A methionine ringed by arginines marks this largely helical site on the target, a sensor of an ECF-type sigma factor from Salinimicrobium.

The target sequence, which may be one domain of the protein, is: MKKLIFLFLLLLGSMTSQAQDRDEHREKIKALKTAHITEGLDLTTKEAEQFWPIYNEFQEKRRDLYRRERADIENLECMSEDEATGKLNEYVEIEKQDFLLKKQYYRDLRQIFSAKKIMQLKQLEDEFNRKLMREYRSRRENSQK

The starting design is a 63-residue minibinder: SKRELLRRFLRELGYLEDEINDFSDDFEKLDKEEKKRALKFLKDYAPDEPSDKTPELIKKILS

Modelled complex:
Amino acid sequence: MKKLIFLFLLLLGSMTSQAQDRDEHREKIKALKTAHITEGLDLTTKEAEQFWPIYNEFQEKRRDLYRRERADIENLECMSEDEATGKLNEYVEIEKQDFLLKKQYYRDLRQIFSAKKIMQLKQLEDEFNRKLMREYRSRRENSQK
Amino acid sequence: SKRELLRRFLRELGYLEDEINDFSDDFEKLDKEEKKRALKFLKDYAPDEPSDKTPELIKKILS
Repeated sequence: MKKLIFLFLLLLGSMTSQAQDRDEHREKIKALKTAHITEGLDLTTKEAEQFWPIYNEFQEKRRDLYRRERADIENLECMSEDEATGKLNEYVEIEKQDFLLKKQYYRDLRQIFSAKKIMQLKQLEDEFNRKLMREYRSRRENSQK
Repeated sequence: SKRELLRRFLRELGYLEDEINDFSDDFEKLDKEEKKRALKFLKDYAPDEPSDKTPELIKKILS
């Protein structure tokens, strides 16, 4: 009895440690992106307080929307025409909702930023993604450089 | 196509469309060893957990 309970707790501890490592990786990337954008837009404290809630909510809603898009099409040959029609309609509906989310997001940003500053934000986002890809393709492993 | 396999890999890991577009464009320029490191990074730092199919997708992308 005690040995089984102890082994079960060890397994739970190991699983939580793995999840904690992934959470730390995600938080590291988020922190790097936050610094890149804050620095690149030269945000004041007041601007940052208004901007980040808008940005983070938009990003979260987009991620939820695209999780719906992850349809399993590996079984396409076994899929009926009705099922395929349903999946196609859902895909089209997701594209519509993505557009509406973007439209509202840019309206919200226009309350605090000029159109030029919003275009700078888009440029900084693209730059961050490309910087991440370049940085990690050149690393050997856990290099401290 | 391998581009579509990469995009599927990224979608299943929870990346957003604009992220997928940027990563996919740069990924095509990488050599095979760089592609291996990039796929490991994208998997390890992804928003969502890898699935049982993730290793197979990586193998197909690199083949």

All structures and changes in binding described here are computed, and none is measured. In the starting complex, binder Phe23 and Asp26 rest against that methionine, target Met133, while acidic binder residues pair with target Arg22, Arg62, Arg63, Arg67, Arg70 and Arg130. Edits always refer to the binder, and each trial is built on the best design so far and compared with it.

In trial 1, Arg8His scores level with the starting design. Arg8, in the binder's first helix, forms a salt bridge with target Glu74, whereas histidine makes no lasting contact. The bridge appears to contribute little, and the edit is not kept.

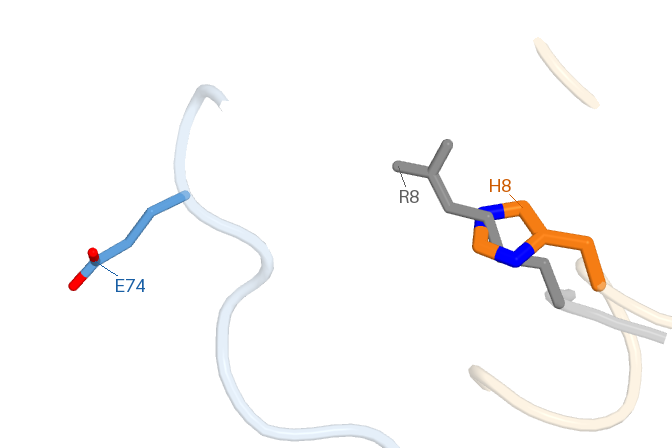
Arg8His beside target Glu74, with the old side chain in gray, the new one in orange and the target in blue. Here and below, any dashes link polar atoms that lie close in one sampled model; only those that persist from model to model count as bonds in the text.

Trial 2, Arg8Asn+Gly14Ala, is predicted to impair binding severely. Beforehand, binder Arg8 pairs with target Glu74, and Gly14, in the following loop, makes a backbone hydrogen bond to target Arg63. The variant cannot be placed reliably on the target, so its contacts are unknown.

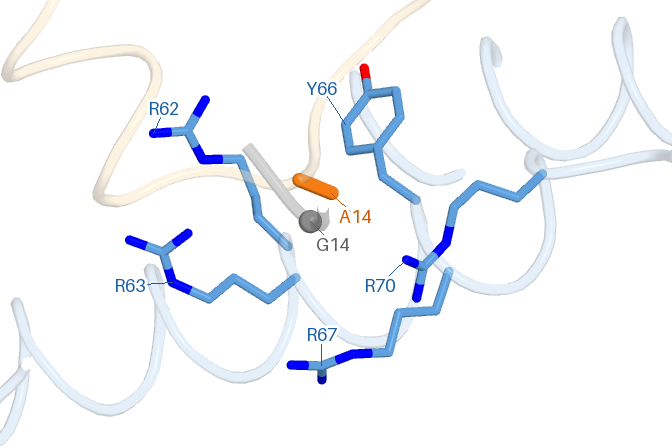
Gly14Ala, overlaid on the earlier pose, among target Arg62, Arg63, Tyr66, Arg67 and Arg70.

Arg8Asn alone, in trial 3, leaves predicted binding about the same. The bridge to target Glu74 again disappears, and binder Asp48 now packs against target Arg67. This points to Gly14Ala as the likely cause of the preceding loss, perhaps because the loop needs glycine's small size or backbone freedom.

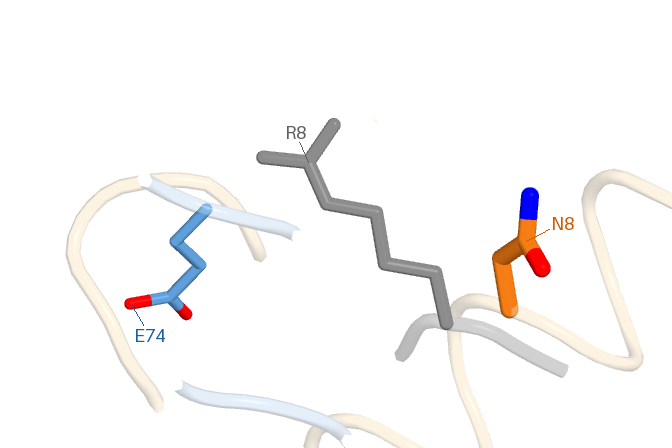
Arg8Asn beside target Glu74.

In trial 4, Glu19Leu+Arg37Met scores far below the starting design. The edits remove a salt bridge from the binder's second helix to target Arg63 and a like-charge approach from its third helix to target Arg140. No dependable pose emerges. Losing the bridge may outweigh any relief from repulsion, but the two effects cannot be separated.

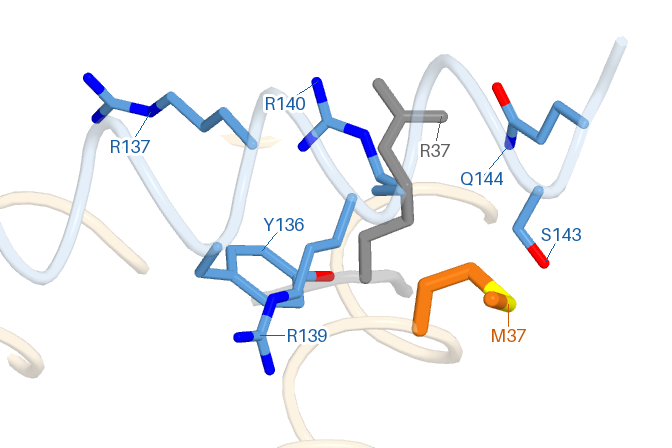
Arg37Met near target Tyr136, Arg137, Arg139 and Arg140.

Trial 5, Asp26Glu, is predicted to improve binding greatly and is carried forward. Aspartate at this second-helix position already pairs with target Arg130 and lies against Met133. Glutamate keeps both contacts and also packs along Arg130, suggesting that its extra methylene gives a better fit with the same charge. Elsewhere, binder Asp25 gains a salt bridge to target Arg130 and binder Glu12 packs against target Arg70, although binder Lys29 also brings a positive charge near Arg130.

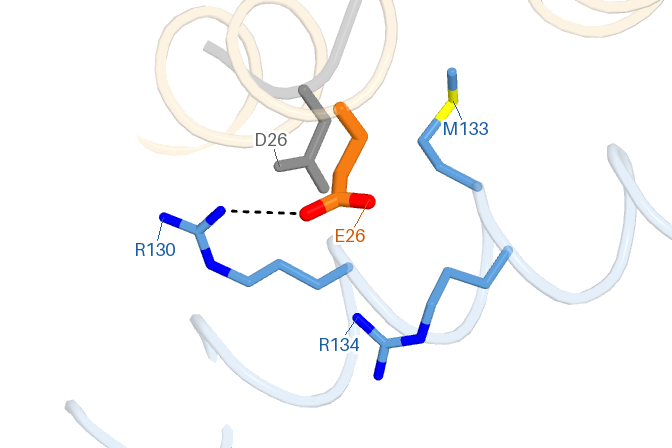
Asp26Glu with target Arg130, Met133 and Arg134.

Glu19Tyr+Ala38Ile, in trial 6, scores far below the best design so far. Binder Glu19 only grazes target Lys33, Arg63 and Asn129, and Ala38, in the binder's third helix, lies just within reach of target Met133 and Tyr136. The variant has no reliable pose. Larger side chains may crowd the interface, but these faint contacts do not settle the cause.

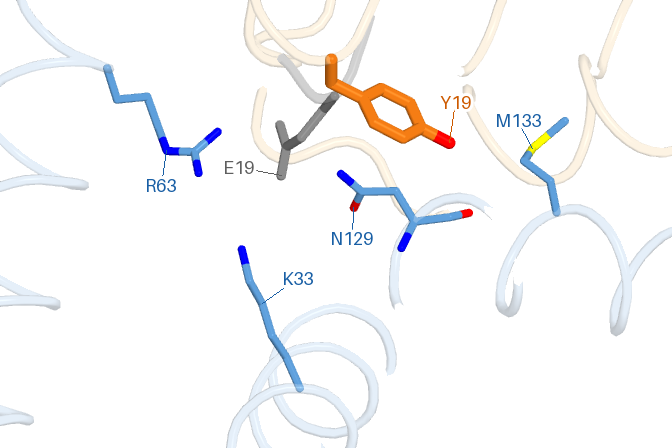
Glu19Tyr, overlaid on the earlier pose, with target Lys33, Arg63, Asn129 and Met133.

In trial 7, Glu26Asp+Pro47Gln is predicted to impair binding sharply. The first edit undoes the glutamate that packs along target Arg130, and the second replaces a loop proline in light contact with target Arg26, Arg63 and Arg67. The reversal probably accounts for some of the loss. However, this variant cannot be placed with confidence and differs from the starting design only by Pro47Gln, which suggests that the proline matters too.

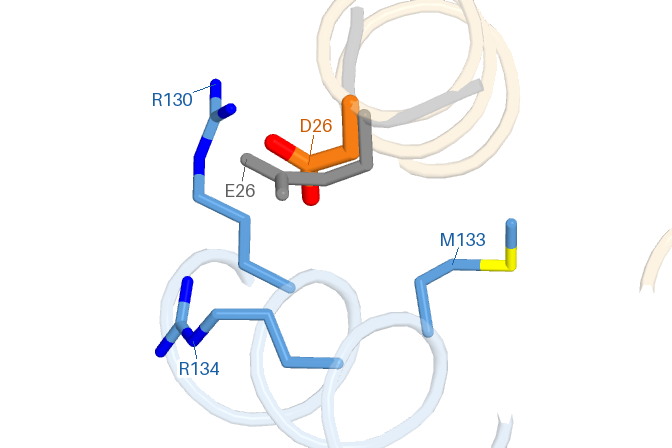
Glu26Asp, overlaid on the earlier pose, with target Arg130, Met133 and Arg134.

Trial 8, Tyr15Leu, scores below the best design so far. Tyrosine in this binder loop only brushes target Arg63, and leucine brushes Arg63 and Tyr66. Farther away, binder Tyr45 and Glu49 lose their packing against target His25 and Arg22, respectively, while other contacts form. The local contacts do not explain the decline, which may reflect a change in loop shape.

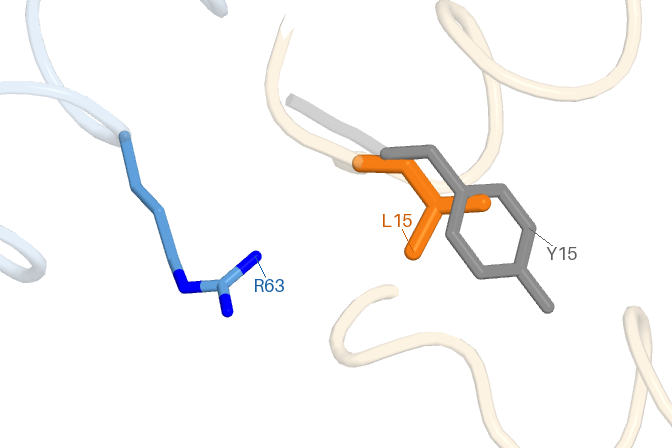
Tyr15Leu beside target Arg63.

With Pro47Glu, trial 9 scores far below the best design so far. Proline's light contacts with target Arg26, Arg63 and Arg67 give way to a complex too uncertain to interpret. An acid might seem suited to three arginines, but the rigid, nonpolar ring apparently serves this loop better.

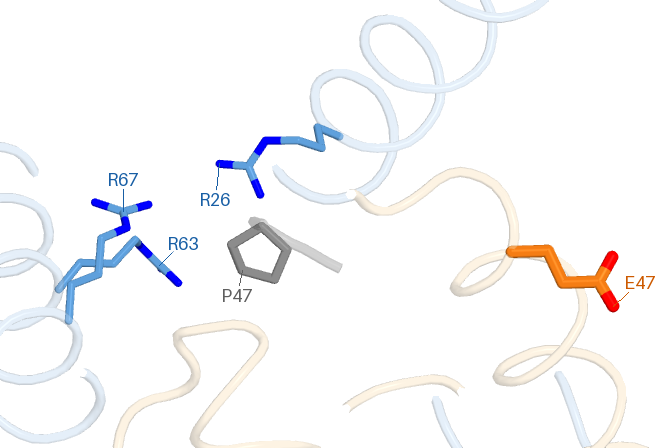
Pro47Glu, overlaid on the earlier pose, with target Arg26, Arg63 and Arg67.

Leu13Arg, in trial 10, is predicted to impair binding. Leucine at the end of the binder's first helix scarcely reaches target Arg70. With arginine, the binder adopts a different pose, in which the new residue pairs with target Glu69 and makes a backbone hydrogen bond to Asn129, but sits near the like charge of Arg70. The new bonds seem not to repay the repulsion and rearrangement.

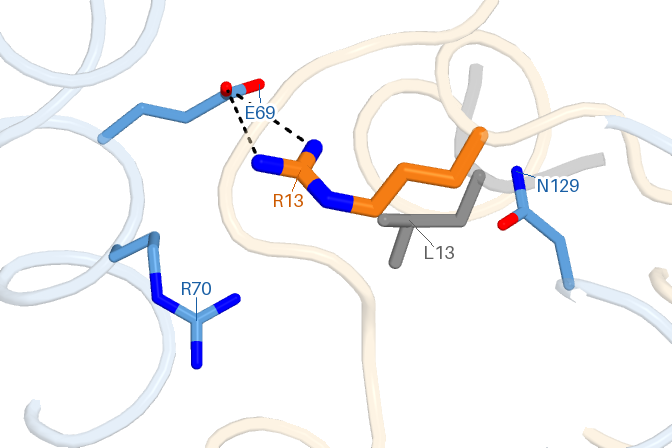
Leu13Arg with target Glu69, Arg70 and Asn129, the earlier binder overlaid on the new pose.

In trial 11, Asp22Ser scores far above the best design so far and is retained. Aspartate in the binder's second helix forms a salt bridge with target Arg130 and a hydrogen bond with Asn129, but also presses against the negatively charged Asp126. Serine gives up the bridge, stays against Asn129 and hydrogen-bonds to Asp126. Exchanging repulsion for a hydrogen bond is the likely benefit. Binder Asp44 and Tyr45 also gain backbone hydrogen bonds to target Arg22 and Arg26, respectively, and binder Pro47 settles against Arg26.

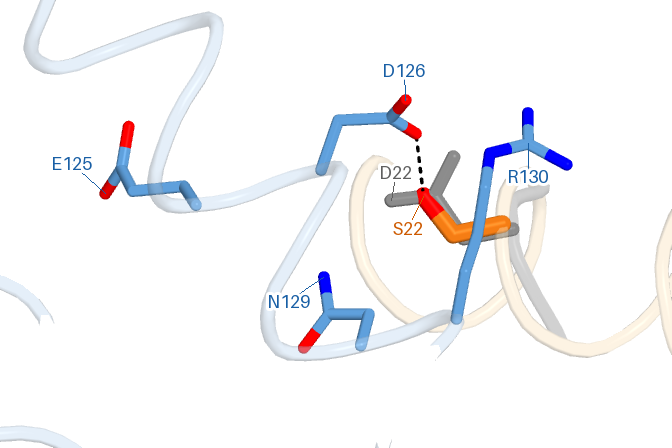
Asp22Ser with target Glu125, Asp126, Asn129 and Arg130.

Trial 12, Gly14Asp+Glu49Tyr, is predicted to impair binding greatly. Where glycine only skims target Arg63 and Arg70, aspartate makes a backbone hydrogen bond to Arg63 and a salt bridge to Arg67. In the loop after the binder's third helix, tyrosine loses glutamate's packing and salt bridge with target Arg22 and finds no stable partner. The pose shifts, and contacts with target Tyr66 and Arg137 are lost. Either edit could be responsible.

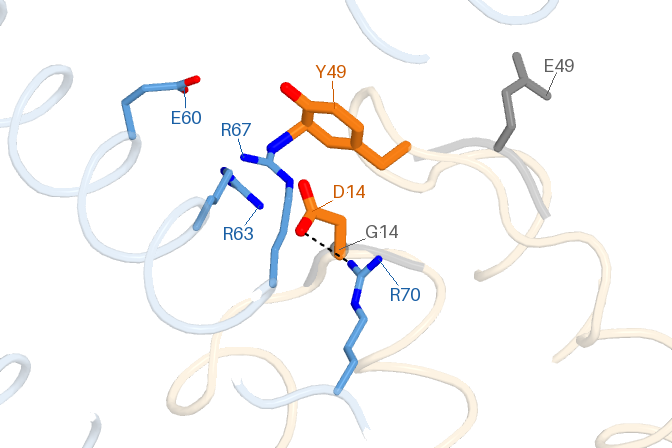
Gly14Asp+Glu49Tyr with target Glu60, Arg63, Arg67 and Arg70, the earlier binder overlaid on the new pose.

Phe23Thr+Pro47Trp scores below the best design so far in trial 13. Phenylalanine in the binder's second helix covers target Asn129, Leu132 and Met133, whereas threonine hardly reaches Met133. Tryptophan keeps proline's packing against target Arg26 and Arg63, adding contact with Lys30 and a backbone hydrogen bond to Arg26. Reduced hydrophobic cover is a plausible cause, since binder Phe27 also leaves Met133. However, the backbone bonds gained in trial 11 vanish too, and neither edit is isolated.

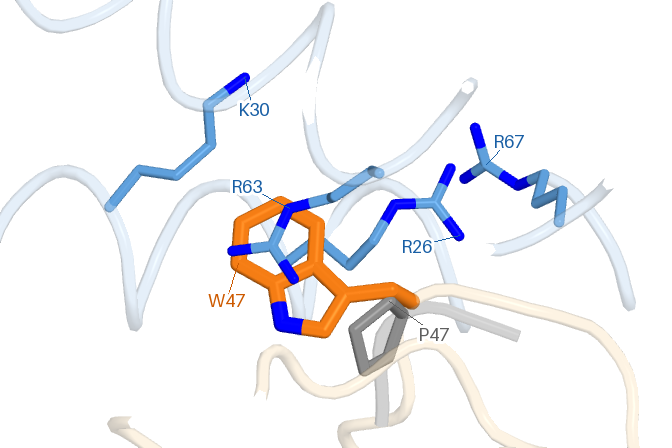
Pro47Trp with target Arg26, Lys30, Arg63 and Arg67.

In trial 14, Arg11Lys+Leu30Phe is predicted to improve binding, and both edits are carried forward. Lysine in the binder's first helix keeps arginine's backbone hydrogen bond to target Arg70 and adds packing and a salt bridge with Glu69. In the loop after the second helix, phenylalanine lies against target Met133 and Arg137, where leucine only grazed Met133. Either the new charge pair or the broader nonpolar surface could supply the gain.

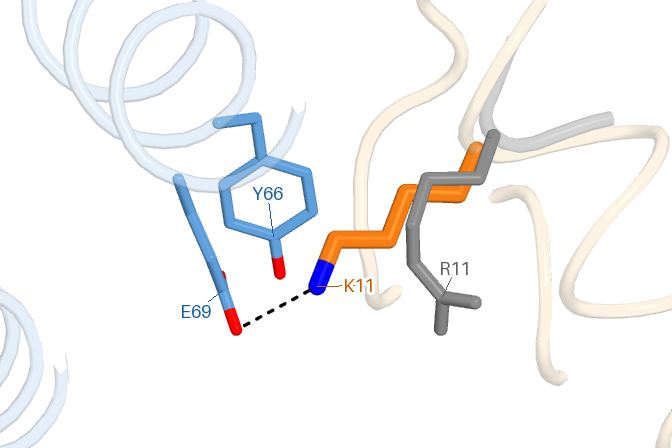
Arg11Lys with target Tyr66 and Glu69.

Predicted binding is essentially unchanged by Phe27Leu in trial 15. Both side chains reach from the second helix to target Met133, and binder Ala38 gains contact with target Tyr136. An aromatic ring seems unnecessary here, though the best design so far retains it.

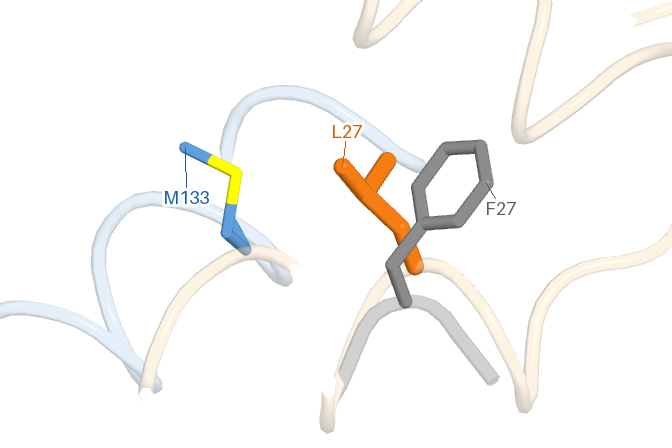
Phe27Leu beside target Met133.

Trial 16, Tyr45Asp, scores on a par with the best design so far and is not adopted. Tyrosine in the binder's third helix rests against target His25 and Tyr136. Aspartate keeps these contacts and hydrogen-bonds to both, adding packing with target Ile29, a backbone hydrogen bond to Arg26 and a salt bridge to Arg139. The cost of stripping water from a carboxylate may offset these additions.

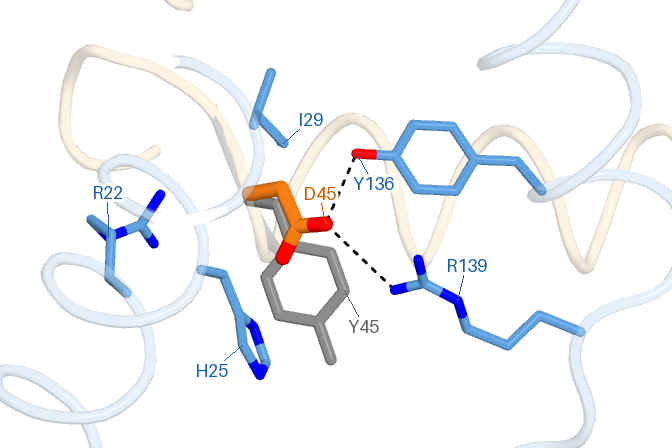
Tyr45Asp with target Arg22, His25, Ile29, Tyr136 and Arg139.

Leu13His+Tyr45Trp, in trial 17, is predicted neither to improve nor to impair binding, and is set aside. Histidine, like leucine, stays at the fringe of target Arg70. Tryptophan preserves the packing against target His25 and Tyr136, extends it to Arg139 and makes a backbone hydrogen bond to Arg26, while binder Glu17 approaches the like charge of target Asp98. Position 45 appears to accept quite different side chains.

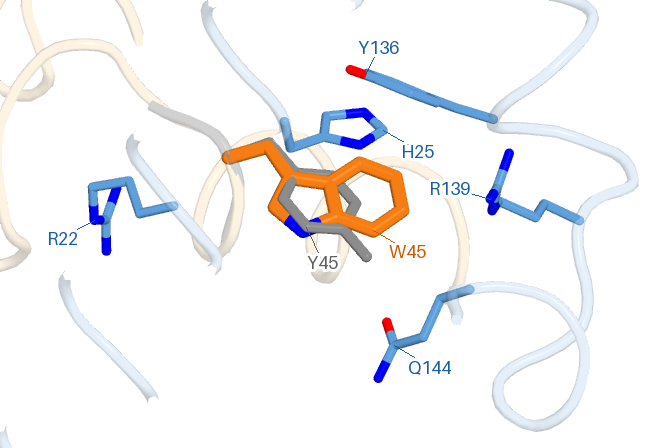
Tyr45Trp with target Arg22, His25, Tyr136 and Arg139.

In trial 18, Lys11Arg+Pro50Gly scores about level with the best design so far, which stays in place. Arginine loses lysine's contacts with target Glu69 and only brushes Arg70, while glycine gives up the loop proline's faint contact with target Arg22. The tolerated reversal suggests that Leu30Phe matters more in trial 14, although the accompanying Pro50Gly leaves this uncertain.

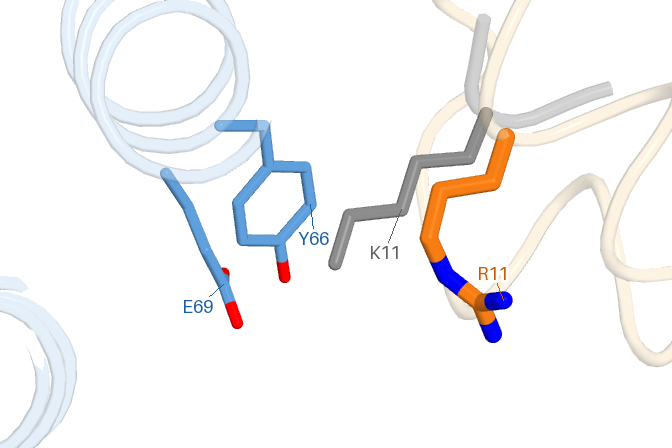
Lys11Arg with target Tyr66 and Glu69.

The best design overall is that of trial 14, which carries Arg11Lys+Asp22Ser+Asp26Glu+Leu30Phe. It scores far above the starting design, and its interface is predicted with confidence.

Its sequence is: SKRELLRRFLKELGYLEDEINSFSDEFEKFDKEEKKRALKFLKDYAPDEPSDKTPELIKKILS

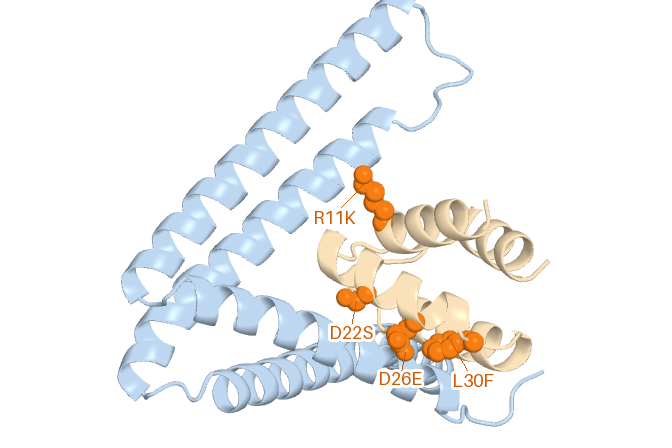
The final complex, with the target in pale blue, the binder in pale orange and side chains that differ from the start as orange spheres.

The predictions favor a binder whose second helix covers target Met133 and matches the charges around it. The clearest preferences are glutamate at binder position 26, reaching target Arg130 and Arg134, and a small, neutral hydrogen-bonding residue such as serine at 22, facing target Asp126. Hydrophobic side chains at binder positions 23, 27 and 30 surround the methionine, with leucine sufficient at 27. Around this core, binder Asp18 pairs with target Arg62, binder Asp48 with target Arg67 and Arg70, and binder Glu49 with target Arg22. Binder positions 8 and 45 tolerate varied side chains.

In the binder, the predictions disfavor arginine at 13, leucine at 15 and glutamate in place of Pro47. They also favor keeping Gly14, Glu19 and Phe23, although that evidence comes from paired edits. Despite the site's many arginines, they do not reward negative charge everywhere: an acid is favored where it reaches an arginine without crowding a target acid or displacing a residue that appears to shape a loop.